Antibody Fv design against a halobacterial ASCH domain protein

The starting design was an antibody Fv whose heavy chain (HC) and light chain (LC) both rested against an ASCH domain-containing protein from Halobacteria. All structures and binding outcomes here were computed, not measured.

Target sequence: MSEIDADDILPNDRVQQSVSDGEITQLTRGASNRYATEGDTFEIDGDAFEVAGVERRTLGDFTDADARREGSESLAAYKRRMQRVHPGDFTWDDTDEVLTYRFDRVD

Starting design: VH: EVQLVESGGGLVKPGGSLRLSCAASGFTFSKHQMHWVRQTPEKRLEWVATINKDGDLTYFPDSVKGRFTISRDNAKNSLYLQMNSLRAEDTAVYYCARLYKVPGKANITFMDVWGQGTTVTVSS VL: DIVMTQTPLSLSVTPGQPASISCKSSQRLVNYFGQKPLNWYLQKPGQSPQLLIYYVSNRASGVPDRFSGSGSGTDFTLKISRVEAEDVGVYYCMQQLQVPKTFGGGTKVEIK

Computed backbone of the complex, before any changes:
């Protein structure tokens, strides 16, 4: 485990703010790289967080609950958001491998 | 062999229209997003349009939005660009390009195959 | 719009010598999945563009080992370890992080 920069795993200020506010407790990234390991810690504006888990899975494993943990109301909304943030490039494919990171605030 | 062949270019006056076609062969056309990219006389490359595999989502830069329409006919392995209200700055070589998506890897995509291009000249 | 700035505008290289091309973006090129959607294309004389490198550092099929890419944030580099006569042409970087997708202005590589 190590202390990492929040920018290493959280792609932008909006996502970092959502984690800090508790709106996002999970983030999914591409499986080609591992951006953090279970037990790694980071700070957002002085608040401490821990990578509570890292899971390799496919997009086909996603549920409405996953979408809500990542800040969308439903899986359908999550898919629309992924297409919006990757305009013209993204196609949802249930067989695509990803890494899902879970975060806990550390007291 | 994967091939893309554009046609339909020509000389047109400002305000006119042209329809470009792109014939695809050697791959399953209906499984790929497609793009139009143009190259200006100054050799700058400009992205012009994107269409998803089913044809129901399209994207354009502001410079052509409202004037250009992209469409596809998956039964005919064909991609189209309808260009209306043409301007001198639309003068370019127009390429179609296939978007390749790496199997098993989320969101790893790139334009891997380009056609030879078709020339559109807009002048009085 | 993301502006892509390439330097140099042209490069004259003795065969067998290295070449380096810089591409700078006006914004960080990191997407939601943590990927860096910065690609490199080569347009040889009289030909259409062809893909060389995708997502910073991955060589496209059939591209020789002498081509390599690197970079992060806003700063990206294409290197040719030993330039050969067939490498002549115009090199373009391109971002696909957002719409409009944008290209650099190109770098012309010639043999001395």
């Amino acid at each position: 485990m190590s202390e990492i920069d929040a920018d290493d795993i959280l792609p932008n200020d909006r996502v970092q703010q959502s984690v800090s506010d508790g709106e996002i407790t999970q983030l999914t990234r591409g499986a080609s790289n591992r951006y953090a390991t279970e037990g790694d810690t980071f700070e957002i504006d002085g608040d401490a967080f821990e990578v509570a888990g890292v899971e390799r899975r496919t997009l086909g494993d996603f549920t409405d609950a996953d979408a809500r943990r990542e800040g969308s109301e439903s899986l359908a909304a999550y898919k629309r958001r992924m297409q919006r943030v990757h305009p013209g490039d993204f196609t949802w494919d249930d067989t695509d491998e990803v890494l899902t990171y879970r975060f806990d605030r550390v007291d | 062999e994967v091939q893309l062949v554009e046609s339909g270019g020509g000389l047109v006056k400002p305000g006119g229209s042209l329809r470009l076609s792109c014939a695809a062969s050697g791959f399953t056309f209906s499984k790929h997003q497609m793009h139009w990219v143009r190259q200006t006389p100054e050799k700058r490359l400009e992205w012009v349009a994107t269409i998803n595999k089913d044809g129901d989502l399209t994207y354009f830069p502001d410079s052509v939005k409202g004037r250009f329409t992209i469409s596809r006919d998956n039964a005919k392995n064909s991609l189209y660009l309808q260009m209306n209200s043409l301007r001198a700055e639309d003068t370019a070589v127009y390429y179609c390009a296939r978007l390749y998506k790496v199997p098993g890897k989320a969101n790893i995509t790139f334009m891997d195959v380009w056609g030879q291009g078709t020339t559109v000249t807009v002048s009085s | 719009d993301i502006v892509m700035t390439q330097t140099p505008l042209s490069l004259s290289v003795t065969p067998g010598q290295p070449a380096s091309i810089s591409c700078k973006s006006s914004q960080r090129l990191v997407n939601y999945f943590g990927q860096k959607p910065l690609n490199w294309y080569l347009q040889k004389p009289g030909q259409s563009p062809q893909l060389l490198i995708y997502y910073v550092s991955n060589r496209a099929s059939g591209v020789p080992d002498r081509f390599s890419g690197s970079g992060s944030g806003t700063d990206f580099t294409l290197k040719i370890s030993r330039v050969e006569a067939e490498d002549v042409g115009v090199y373009y970087c391109m971002q696909q992080l957002q719409v409009p997708k944008t290209f650099g202005g190109g770098t012309k590589v010639e043999i001395k």

Numbering is sequential along each chain, not by an antibody scheme. HC CDR3 lay along an acidic stretch of the target, with HC K101 salt-bridged to target D93 and D96 and the loop's backbone hydrogen-bonded to D96 and E97. Both chains surrounded the target loop from H86 to F90, where LC K101 paired with target D89. LC Y32 leaned against target L27 and M82, and LC F33 against target H86 and F90.

Predicted affinity following HC Q33N and HC G104R turned out higher than at the start. The shorter amide kept its hydrogen bond to the target G88 backbone, while the arginine preserved glycine's backbone bonds and added a salt bridge to target E97. HC L99 also came against target D89. A closer fit or better charge pairing could have helped, and this variant became the incumbent, the base for further substitutions.

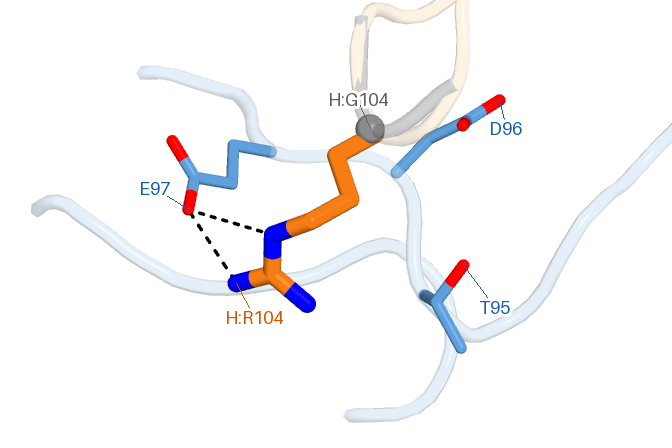
HC G104R is shown near target T95, D96 and E97, with the old side chain gray, the new one orange and target residues blue. Only one of the repeated predictions is pictured each time, with dashes for its possible hydrogen bonds; a bond that most other predictions lack is treated as absent in the text.

The predicted binding outcome for HC K101R with HC A106R, compared with the incumbent, was a large loss. The lysine had paired with target D93 and D96, and the alanine had rested against D96. The variant could not be placed reliably, so no new contacts explained why extra positive charge fared badly beside this acidic patch.

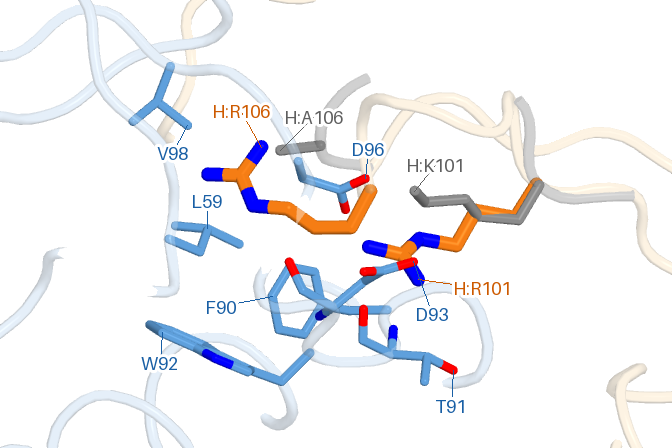
HC A106R and HC K101R are laid onto the earlier design's pose near target F90, W92, D93 and D96.

In silico, the affinity of the HC K105N and LC G34T variant declined sharply relative to the incumbent. The respective backbone bonds to target D96 and Y35 survived, and the threonine added contact with Y35 and a hydrogen bond to target R29. These contacts did not explain the decline, though removing a positive charge near an acidic surface may have contributed.

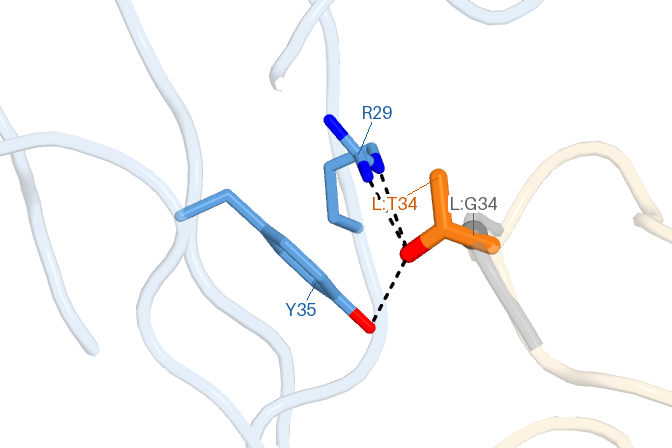
LC G34T is shown beside target R29 and Y35.

The modelled affinity of the HC N107Y and LC Y32D variant came out far behind the incumbent's. HC Y107 still touched target F90 but lacked asparagine's hydrogen bond to target H86. The aspartate formed salt bridges with target R14 and R81, yet gave up the ring's contact with target L27 and M82. Neighbouring backbone bonds to target G30 and Y35 also disappeared. The new charge pairs apparently could not offset these losses.

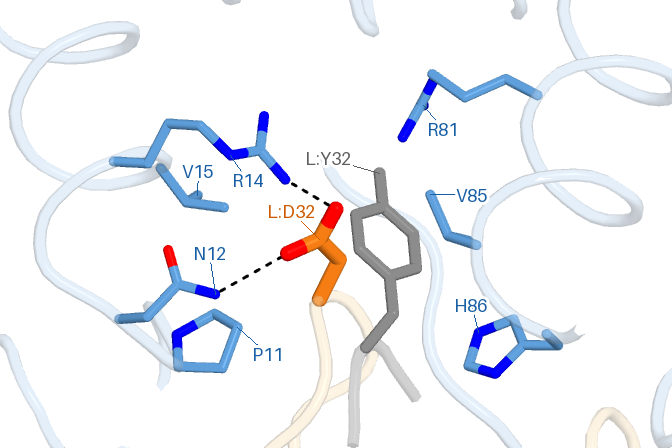
LC Y32D is shown among target N12, R14, V15 and R81.

With HC N107F and LC L97I swapped in, the Fv ended up a weaker predicted binder than the incumbent. The phenylalanine traded the hydrogen bond to target H86 for nonpolar contact with target L59 and V98, while LC position 97 stayed marginal. HC K101 lost its bridge to target D93, and HC K105 its backbone bond to D96, suggesting that the ring disturbed the loop.

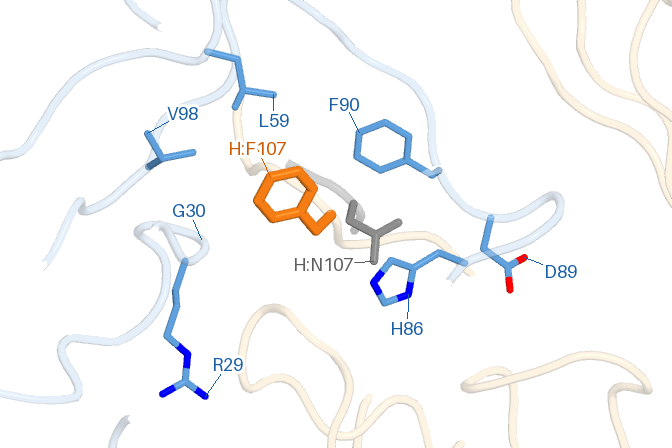
HC N107F is shown with target L59, H86, F90 and V98.

Benchmarked against the incumbent, the HC N33Q and HC K105R variant ranked lower for predicted binding. The restored glutamine still bonded to the target G88 backbone, but HC L99 lost contact with target D89. The arginine gained a hydrogen bond to target S32 while the backbone bond to D96 disappeared. Either loss could have mattered.

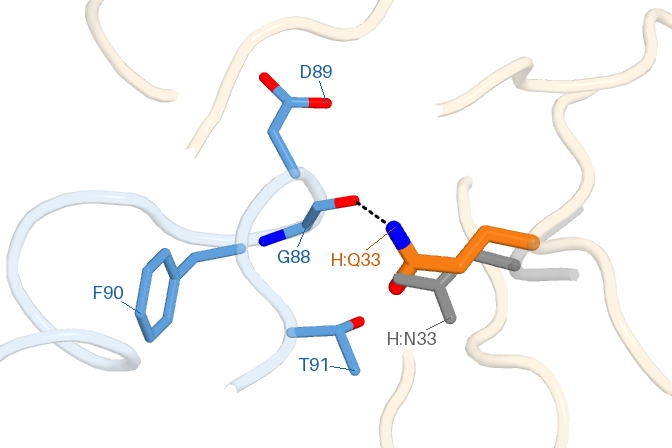
HC N33Q is shown beside target G88, D89, F90 and T91.

Computed affinity following HC R104G and HC K105R turned out about unchanged, and the incumbent stayed. Glycine kept the backbone bonds but lost the salt bridge to target E97. HC R105 again reached target S32, this time keeping the bond to D96. The bridge therefore seemed either modest in value or offset by the neighbouring arginine.

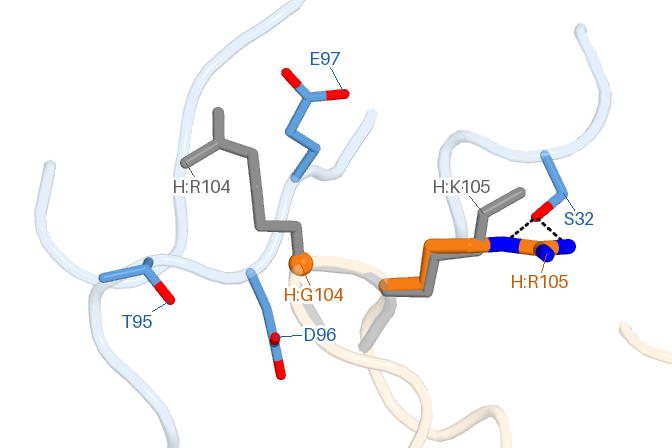
HC R104G and HC K105R are shown with target S32, D96 and E97.

For HC L99H with HC R104E, the predicted binding outcome against the incumbent was a loss. Histidine touched target D89 as leucine had. Glutamate retained the backbone bonds but put a negative charge beside target E97, where arginine had made a salt bridge. Repulsion was a plausible cause, although the histidine was not tested alone.

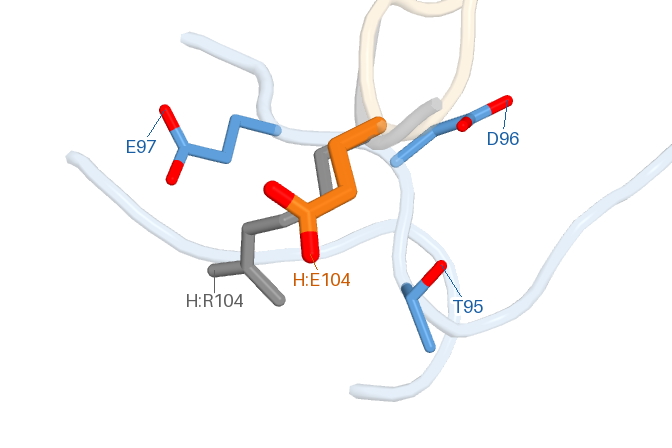
HC R104E is shown near target T95, D96 and E97.

In silico, affinity declined relative to the incumbent for the HC T50S and LC Y32W variant. Serine, lacking threonine's methyl group, only grazed target G88. Tryptophan kept contact with target L27 and M82 and reached V15, but lost tyrosine's hydrogen bonds to target E70 and R81. This site may have suited a ring with a polar tip, though the serine could also have been costly.

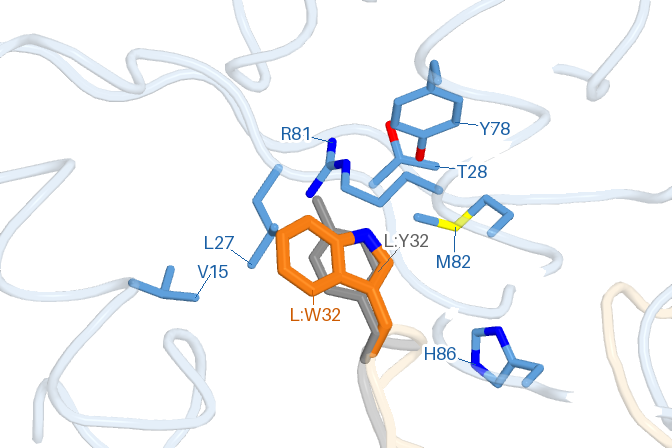
LC Y32W is shown among target V15, L27, R81 and M82.

The predicted affinity of the HC A106W and LC G34L variant, set against the incumbent, came out ahead. Where alanine had touched only target D96, tryptophan also reached T28, R29 and a hydrophobic pocket formed by target L59, Y78, F90, W92 and V98. Leucine exchanged glycine's backbone bond to target Y35 for side-chain contact with target I9, P11 and Y35. Both plausibly buried more nonpolar surface, and both were carried forward.

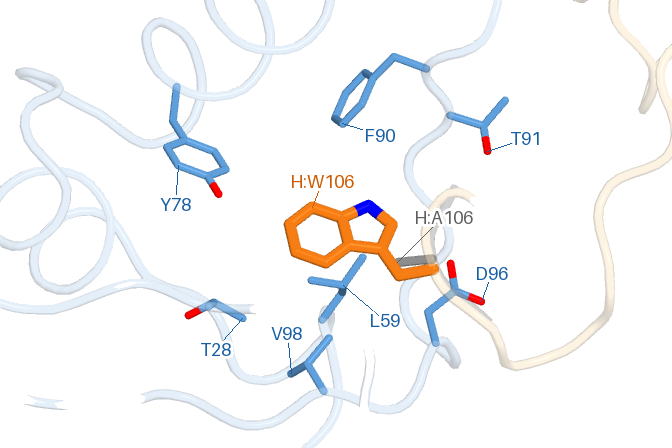
HC A106W is shown with target L59, Y78, F90, D96 and V98.

Swapping in HC L57E and HC T109Y gave a stronger predicted binder than the incumbent. Glutamate largely gave up leucine's contact with target Q83, while tyrosine lay against target D89, which threonine had only brushed. HC N33 switched its hydrogen bond from target G88 to D89, HC H35 also bonded to D89, and HC L99 returned to it. Enclosing that aspartate with hydrogen-bond donors may have driven the gain. Both substitutions joined the incumbent.

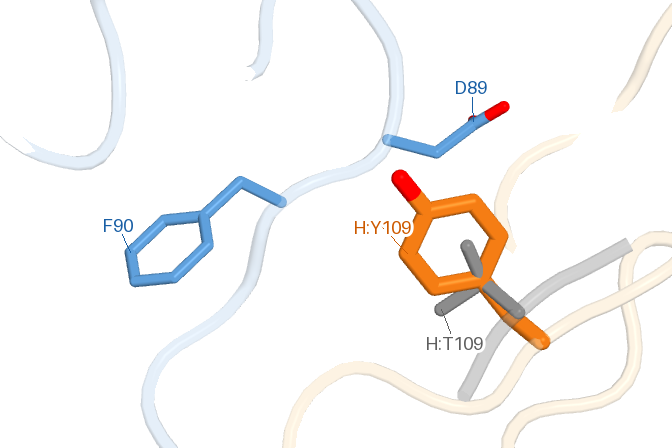
HC T109Y is shown beside target D89 and F90.

Benchmarked against this incumbent, the HC K105D and HC Y109S variant ranked lower for modelled binding. Serine replaced the ring's contact with a hydrogen bond to the target D89 backbone, and HC N33 and H35 both released D89. The new aspartate kept the backbone bond to target D96 and reached S32, but brought negative charge to an acidic region. That charge or the looser hold on D89 could have been responsible.

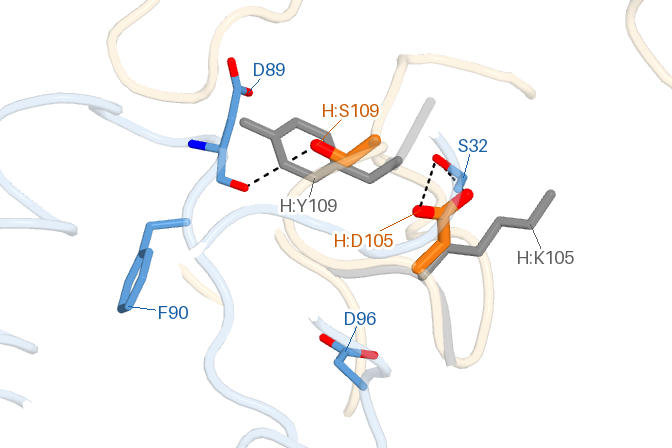
HC K105D and HC Y109S are shown with target S32, D89, F90 and D96.

Expected affinity following HC R104G and HC W106P turned out far lower than the incumbent's. Glycine again lost the bridge to target E97, and proline touched only target G30 and D96, vacating the hydrophobic pocket. Since HC R104G had been tolerated in another pairing, proline was the likelier cause, through lost burial or its constraint on the backbone.

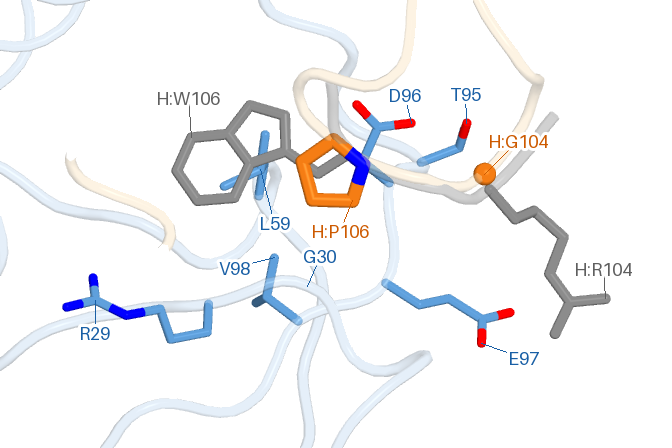
HC W106P and HC R104G are shown with target G30, L59, D96, E97 and V98.

The computed binding outcome for HC W106F with LC F33L was a wash, leaving the incumbent in place. HC F106 lost tryptophan's reach to target T28, R29 and Y78 but still met L59, F90 and V98. LC L33 kept target H86 while losing M82 and F90, and HC N107 regained a hydrogen bond to H86. A smaller aromatic seemed adequate for the pocket, perhaps with that compensation.

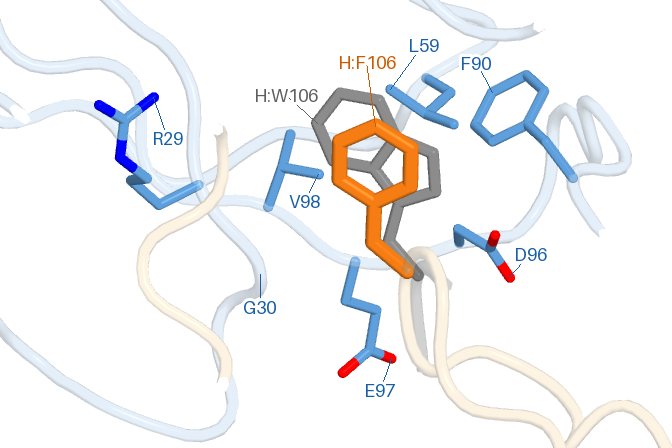
HC W106F is shown among target G30, L59, F90 and V98.

In silico, the affinity of the HC Y59N and LC V99L variant was on par with the incumbent, which was retained. Asparagine lost tyrosine's hydrogen bond to target Q83 and most of its contact with G88, while leucine sat against target P87 as valine had. Either the tyrosine contributed little or the leucine made up for it.

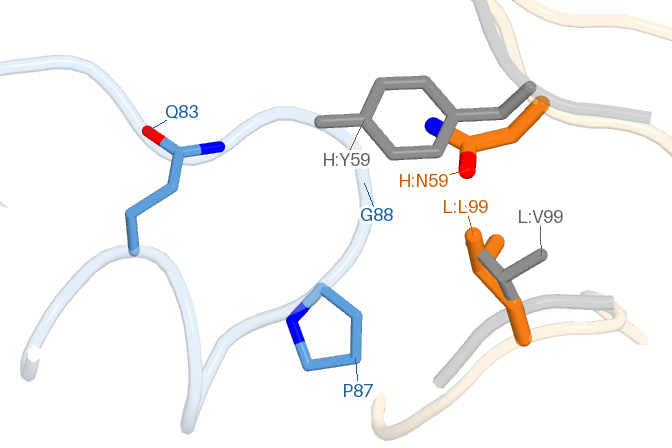
LC V99L and HC Y59N are shown near target Q83, P87 and G88.

The best design overall carried HC Q33N, L57E, G104R, A106W and T109Y together with LC G34L. It had a confidently modelled interface and was predicted to bind far better than the start.

Final design: VH: EVQLVESGGGLVKPGGSLRLSCAASGFTFSKHNMHWVRQTPEKRLEWVATINKDGDETYFPDSVKGRFTISRDNAKNSLYLQMNSLRAEDTAVYYCARLYKVPRKWNIYFMDVWGQGTTVTVSS VL: DIVMTQTPLSLSVTPGQPASISCKSSQRLVNYFLQKPLNWYLQKPGQSPQLLIYYVSNRASGVPDRFSGSGSGTDFTLKISRVEAEDVGVYYCMQQLQVPKTFGGGTKVEIK

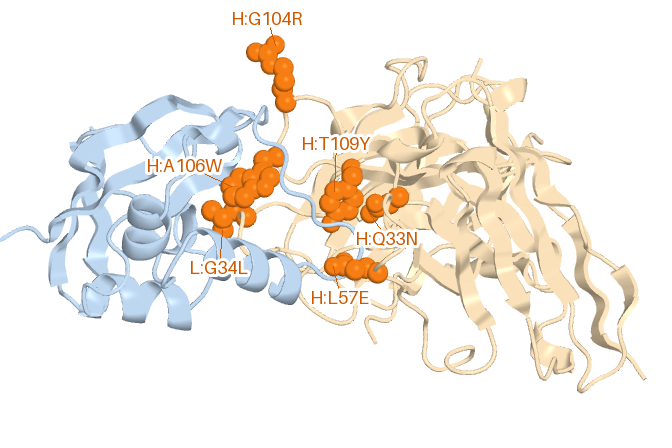
The whole final complex is shown with the target pale blue, the binder pale orange and side chains that differ from the start as orange spheres.

Because substitutions came in pairs, preferences at single positions remained inferences. The predictions favored an aromatic at HC 106, tryptophan or phenylalanine, in the pocket around target L59, F90 and V98. They favored surrounding target D89 with hydrogen bonds from HC N33 and H35, bulk from HC L99 and Y109, and the charge of LC K101. Along target D93, D96 and E97, they favored keeping HC K101 and the loop's backbone bonds, with a basic residue at HC 105 and, less strictly, HC 104. The preferred light chain placed LC Y32 against target L27, M82 and R81, and nonpolar LC L34 against target I9, P11 and Y35. HC 59, LC 33 and LC 99 appeared more forgiving.

The predictions disfavored variants with acidic residues at HC 104 or 105, aromatics at HC 107, proline at HC 106, serine at HC 109, or aspartate or tryptophan at LC 32. They also strongly disfavored paired arginines at HC 101 and 106, and HC K105N with LC G34T. New polar contacts were no assurance of better predicted binding, particularly when an aromatic contact was given up for them.